# Side-chain replacements in a minibinder against an FMN reductase-like protein

The target was an NADPH-dependent FMN reductase-like domain-containing protein from Bacteroidota, possibly one domain of a longer chain. The site was a mostly helical surface, with small and aliphatic side chains in the middle and polar or charged ones around the rim. A 79-residue minibinder faced it mainly through its second and third helices.

Target sequence: MITIISGTNRPNANARLIAAIYAGLLQQMNIPHQILDLLEVPADFITTALYSNSGKNPAFNKLISMVEDSEKFVFIVPEYNGSFPGILKTFIDGLSYPNSFRNKKGALVGISTGTQGGALALSHLTDVLNYMGMHVLAAKPRLMHIHRNMEHGRVTNNLYLDLLQQQIDQFIIF

Starting binder: GRSRSDDDDEELRRILRRLQRILNDADGDDDDDEEDFAEFLELFEAFLKAARRSRFNGNKKLREMFNKLFRAFLRRARQ

All structures and binding effects described here were computed, and none was measured. Each trial was built on, and compared with, the best design so far, called the incumbent.

## Trial 1: L48Q, R52Q and N67S

In binder helix 2, Leu48 rested on target Gln27, and Arg52 on target Met1 and Gln34. Asn67, in helix 3, only grazed target Gln28.

The replacements were predicted to weaken binding greatly, and no reliable complex emerged. Losing leucine's nonpolar surface against Gln27 was a plausible cause, although that change was not tested alone.

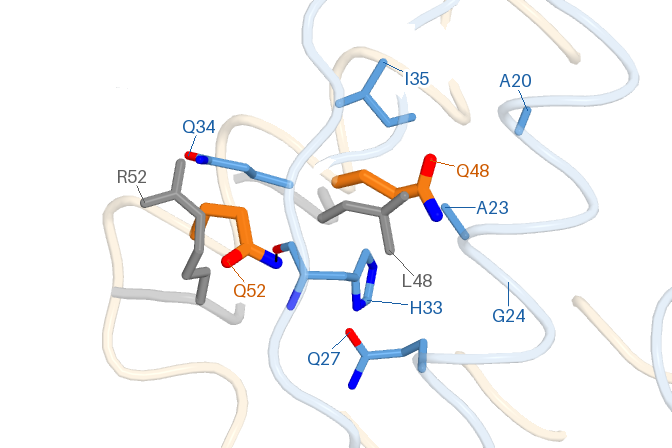
L48Q and R52Q near target Gln27, His33 and Gln34, with old side chains in gray, new ones in orange and target residues in blue. Only one of the repeated predictions is pictured each time, with dashes for its possible hydrogen bonds; some don't hold up in repeat predictions, and the text doesn't count them.

## Trial 2: A51N, F56Y and L74E

Binder Ala51, in helix 2, brushed target Gln27, while Phe56 leaned on it from the following loop. Leu74, in helix 3, sat against target Ile21 and Leu161.

This variant came out far behind in the prediction and could not be placed with confidence. L74E was the likeliest culprit, since a carboxylate between aliphatic side chains sheds water without gaining a polar partner.

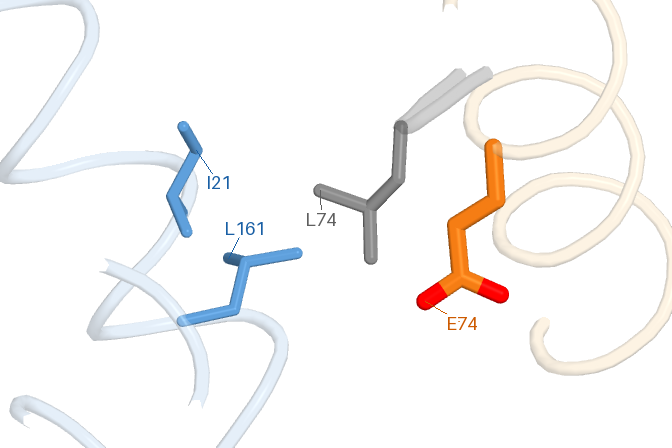
L74E beside target Ile21 and Leu161, with the variant laid onto the earlier design's pose.

## Trial 3: R76D

Arg76, near the end of binder helix 3, had no persistent contact with the target.

Reversing its charge gave a predicted gain, and R76D entered the incumbent. The aspartate only skimmed target Asn158, while binder Arg52 lost its contact with target Met1 and binder Arg78 its hydrogen bond to Asn158. These contacts did not explain the gain. Less positive charge in the neighborhood of target Arg154 may have helped.

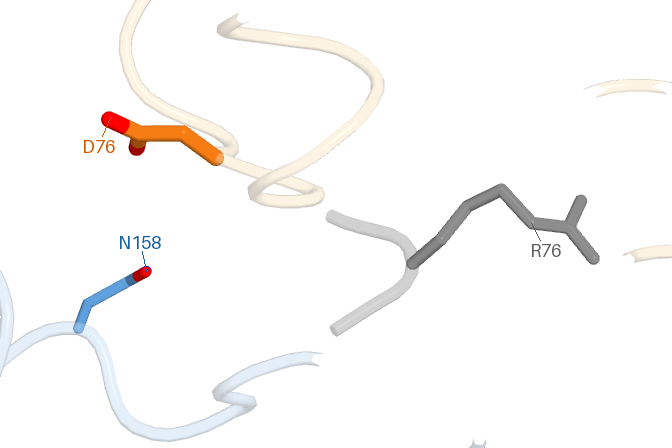
R76D and target Asn158, with the old binder laid onto the new pose.

## Trial 4: F66V, F73V and L74I

Along binder helix 3, Phe66 contacted target Gln27, Phe73 met target Leu17 and Arg154, and Leu74 lay against target Ile21 and Leu161.

The result was a large predicted loss, with no dependable binding geometry. The new residues were still hydrophobic, so shape probably mattered. Valine fills much less space than phenylalanine, and β-branched side chains tend to suit helices less well.

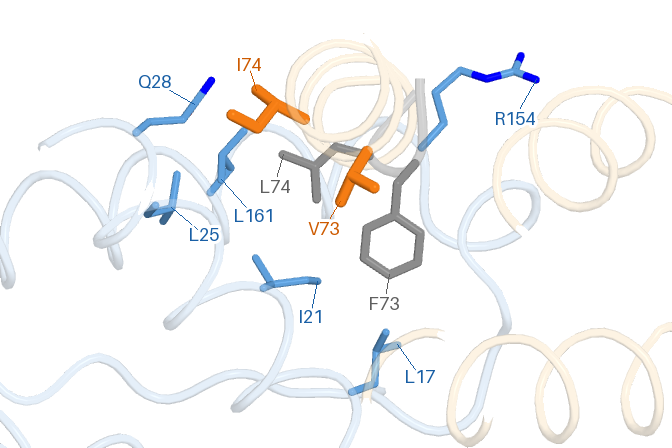
L74I and F73V among target Leu17, Ile21, Arg154 and Leu161.

## Trial 5: R78S

Binder Arg78, at the tip of helix 3, made no lasting target contact in the incumbent.

Predicted binding was essentially unchanged, and the incumbent stayed. Serine did not engage the target either, which suggested that the long, charged side chain had contributed little.

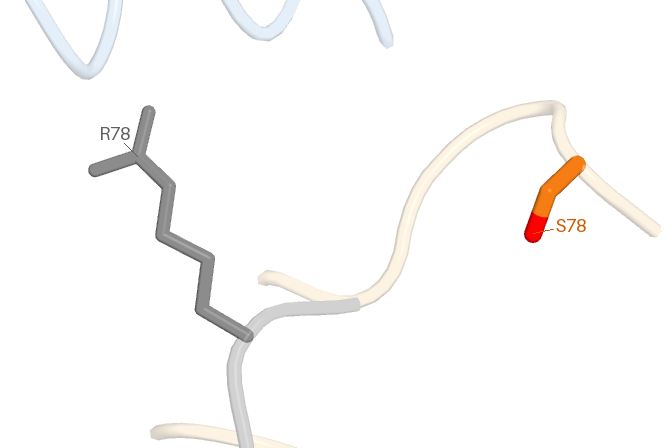
R78S, with the old binder laid onto the new pose and no target residue near enough to draw.

## Trial 6: R52Q

Arg52, in binder helix 2, lay against target Gln34.

Glutamine came out about level in the prediction and was not kept. It hydrogen-bonded to target Gln27 and the backbone of target His33, but such bonds may merely have replaced ones to water. The result also pointed away from R52Q as the sole cause of the loss in trial 1.

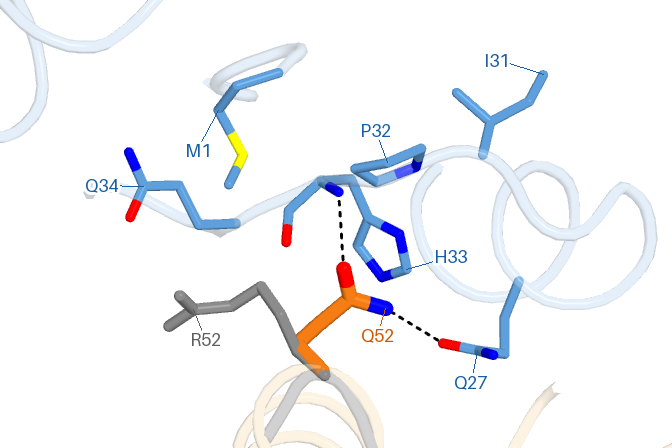
R52Q with target Gln27, His33 and Gln34.

## Trial 7: L23M, A26N and D27E

Leu23 and Ala26, in binder helix 1, both made glancing contact with target Arg154. Asp27, in the binder's next loop, formed a salt bridge with that arginine.

Together the replacements were expected to reduce affinity. Met23 and Asn26 kept the faint contacts, but Glu27 lost the salt bridge, and binder Leu41 came away from target Leu17. Glutamate's extra methylene may have misplaced the charge, though the other changes could have contributed.

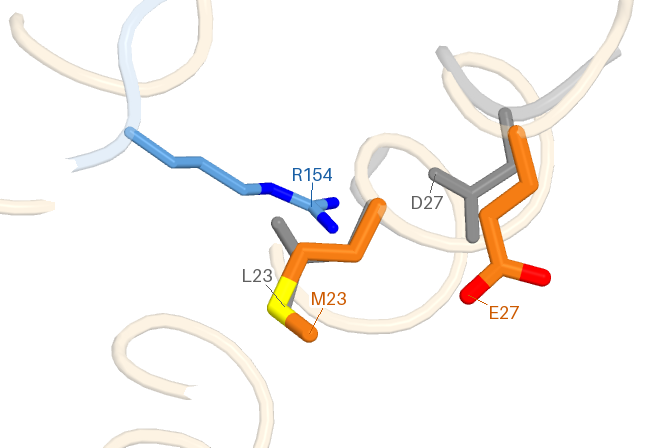
L23M and D27E around target Arg154.

## Trial 8: F56S

Phe56, in the loop between binder helices 2 and 3, pressed against target Gln27.

This single replacement was predicted to weaken binding severely, leaving no trustworthy model of the complex. Serine was presumably too small to cover the glutamine as a ring could, and it may also have loosened the loop.

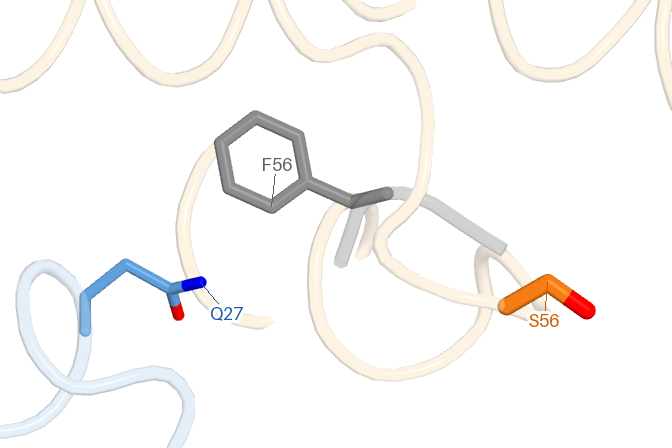
F56S at target Gln27, with the variant laid onto the earlier design's pose.

## Trial 9: R78K

Binder Arg78 still had no regular partner on the target.

Lysine made no appreciable difference to predicted binding and was not adopted. It too stayed free of the target. Taken with the serine result, this implied that neither charge nor length mattered much here.

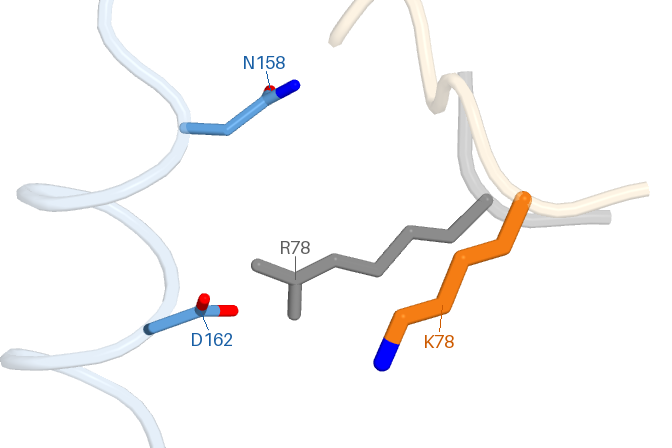
R78K near target Asn158 and Asp162.

## Trial 10: F56W, F70N and R75A

Binder Phe56 covered target Gln27. In helix 3, Phe70 nestled among target Ile21, Gly24, Leu25 and Gln28, while Arg75 touched target Arg154 despite their like charges.

The variant fell far behind in the prediction, and the binder shifted. Asn70 contacted target Gly24 and Gln27 and hydrogen-bonded to the glycine's backbone, Trp56 scarcely reached Gln27, and Ala75 had no stable contact. Binder Leu48 and Asn57 lost their contacts, while binder Glu45 moved against target Ile35 and Asp37 and near the like-charged target Glu40. Removing the ring from the hollow over Gly24 probably did much of the damage, but the effects could not be separated.

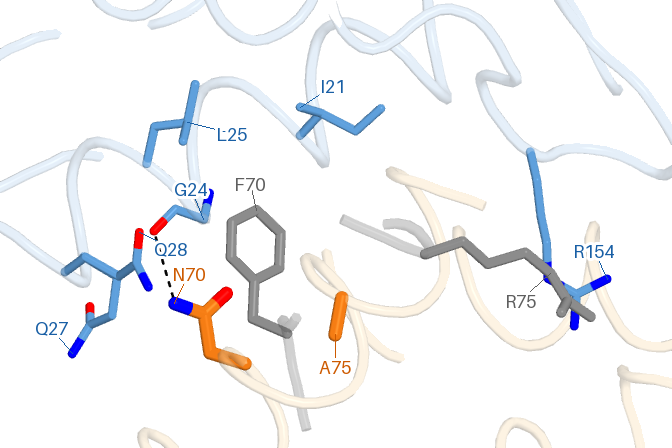
F70N and R75A with target Ile21, Gly24, Leu25, Gln28 and Arg154.

## Trial 11: E10A, F56Y and A77L

Neither Glu10 in binder helix 1 nor Ala77 in helix 3 touched the target consistently. Binder Phe56 rested on target Gln27.

The combination was predicted to strengthen binding, and all three replacements joined R76D in the incumbent. Ala10 stayed off the interface and Tyr56 preserved the Gln27 contact. Leu77 reached target Ile21 and made a backbone hydrogen bond to target Asn157. Binder Arg78 regained its bond to target Asn158, while binder Asn57 lost its bond to Gln27, and binder Phe73 and Leu74 left target Arg154 and Ile21, respectively.

Extending the hydrophobic face with Leu77 was a reasonable, unproven explanation. Tyrosine's acceptance here also made it a less likely cause of the loss in trial 2.

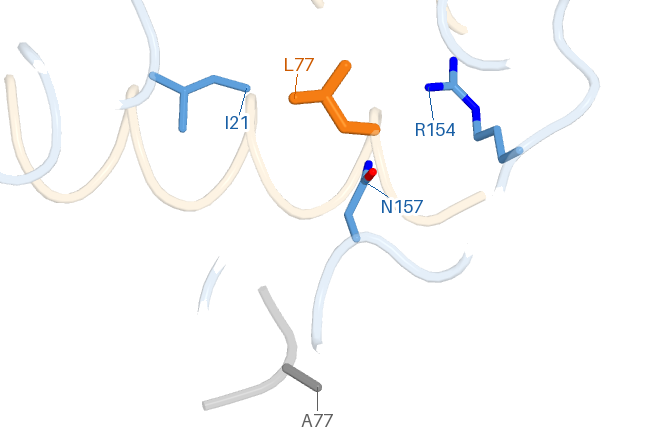
A77L with target Ile21, Arg154 and Asn157, with the old binder laid onto the new pose.

## Trial 12: L48F

Leu48, in binder helix 2, was seated against target Gln27.

Phenylalanine brought a large predicted loss. The ring touched more of the target, spanning Ala23, Gly24, Gln27, His33 and Ile35, but binder Phe44 lost its contact with target Ala20. The extra bulk may have wedged helix 2 out of its close fit.

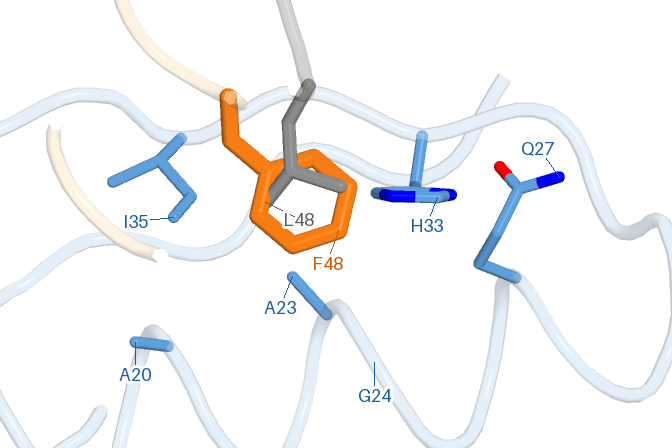
L48F among target Ala20, Ala23, Gly24, Gln27, His33 and Ile35.

## Trial 13: D76Y

Binder Asp76, introduced in trial 3, had no sustained target contact in the incumbent.

Tyrosine was expected to enhance affinity and was carried forward. It settled against target Arg154. Aromatic rings pair well with arginine through stacking or cation–π attraction, which probably made this position directly useful.

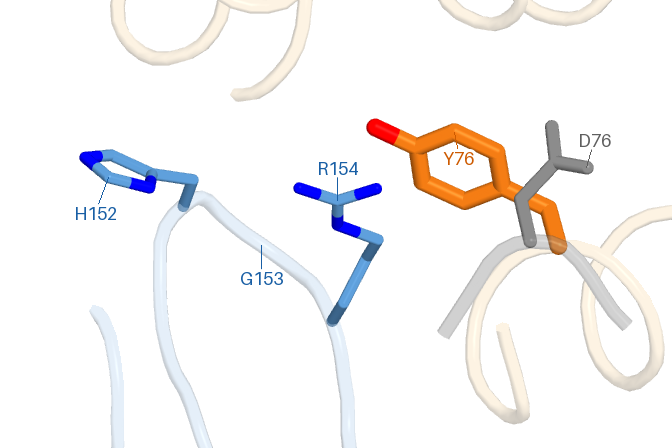
D76Y beside target His152, Gly153 and Arg154.

## Trial 14: A38N, E42D and R78S

In binder helix 2, Ala38 lacked a steady partner and Glu42 just reached target Arg16. Binder Arg78 by now lay against target Asn158 and Leu161.

This set came out ahead in the prediction and became the incumbent. Asn38 hydrogen-bonded to target Asn12, as did binder Glu34, and Asp42 formed a salt bridge with target Arg16. Binder Phe37 gained contact with target Arg148. Ser78 only grazed target Val155, which binder Leu77 no longer contacted. Since R78S alone had been neutral in an earlier design, the new polar network on helix 2 seemed the likelier source of the gain.

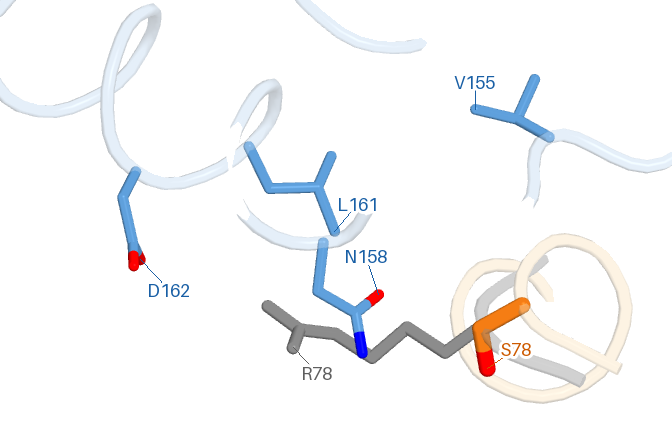
R78S near target Val155, Asn158 and Leu161.

## Trial 15: A51S, R52Q and N57P

These binder residues, in helix 2 and the following loop, made only light contacts: Ala51 with target Gln27, Arg52 with target Met1, His33 and Gln34, and Asn57 with target Asn30.

Predicted binding stayed about the same, so the incumbent was retained. Ser51 hydrogen-bonded to Gln27, Gln52 to the backbone of His33, and the backbone of Pro57 to Asn30. Meanwhile, binder Phe37 and Phe44 lost contact with target Arg148 and Gly24, respectively. The lost packing may have offset any benefit from the new bonds.

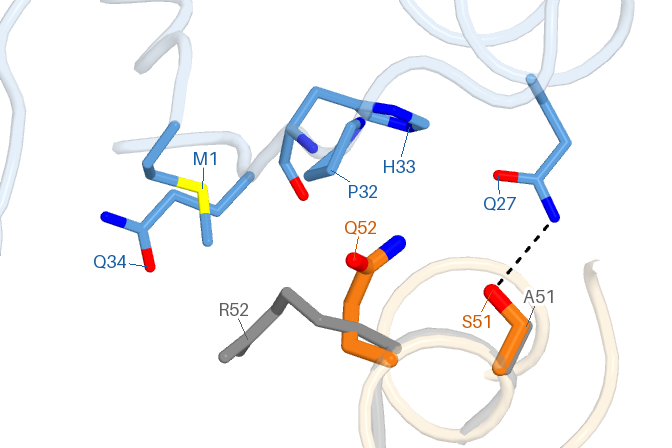
R52Q and A51S with target Gln27, His33 and Gln34.

## What this target wants from a binder

The best design came from trial 14 and carried E10A, A38N, E42D, F56Y, R76Y, A77L and R78S. It was predicted to bind far better than the starting design.

Final binder: GRSRSDDDDAELRRILRRLQRILNDADGDDDDDEEDFNEFLDLFEAFLKAARRSRYNGNKKLREMFNKLFRAFLRYLSQ

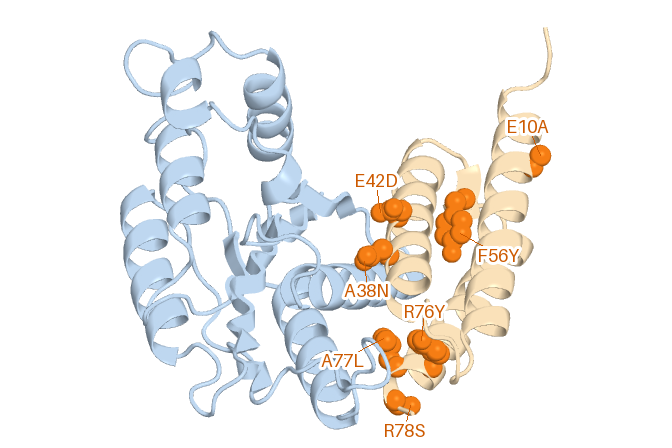
The final complex, with the target in pale blue, the binder in pale orange and side chains that differ from the start as orange spheres.

The predictions favored a broad, closely fitted hydrophobic face. Binder Phe37, Leu41, Phe44, Phe66, Phe70, Leu74 and Leu77 covered the target helix from Arg16 to Gln28, along with target Leu161. Around target Gln27, they favored leucine at binder position 48 and phenylalanine or tyrosine at 56.

At the rim, they favored tyrosine at binder position 76, which met target Arg154 when introduced, although that contact was not among the final model's firm ones. Acidic binder residues at 42 and 45 paired with target Arg16, and hydrogen-bonding ones at 34 and 38 with target Asn12. Binder positions 52 and 78 tolerated the polar replacements tried.

The clearest things to avoid were a bulky ring at binder position 48 and a small polar residue at 56, each a large predicted loss by itself. Combined replacements also argued, less directly, against shrinking the helix 3 phenylalanines, charging position 74 or disturbing binder Asp27. Extra hydrogen bonds near target Gln27 and His33 brought no predicted gain.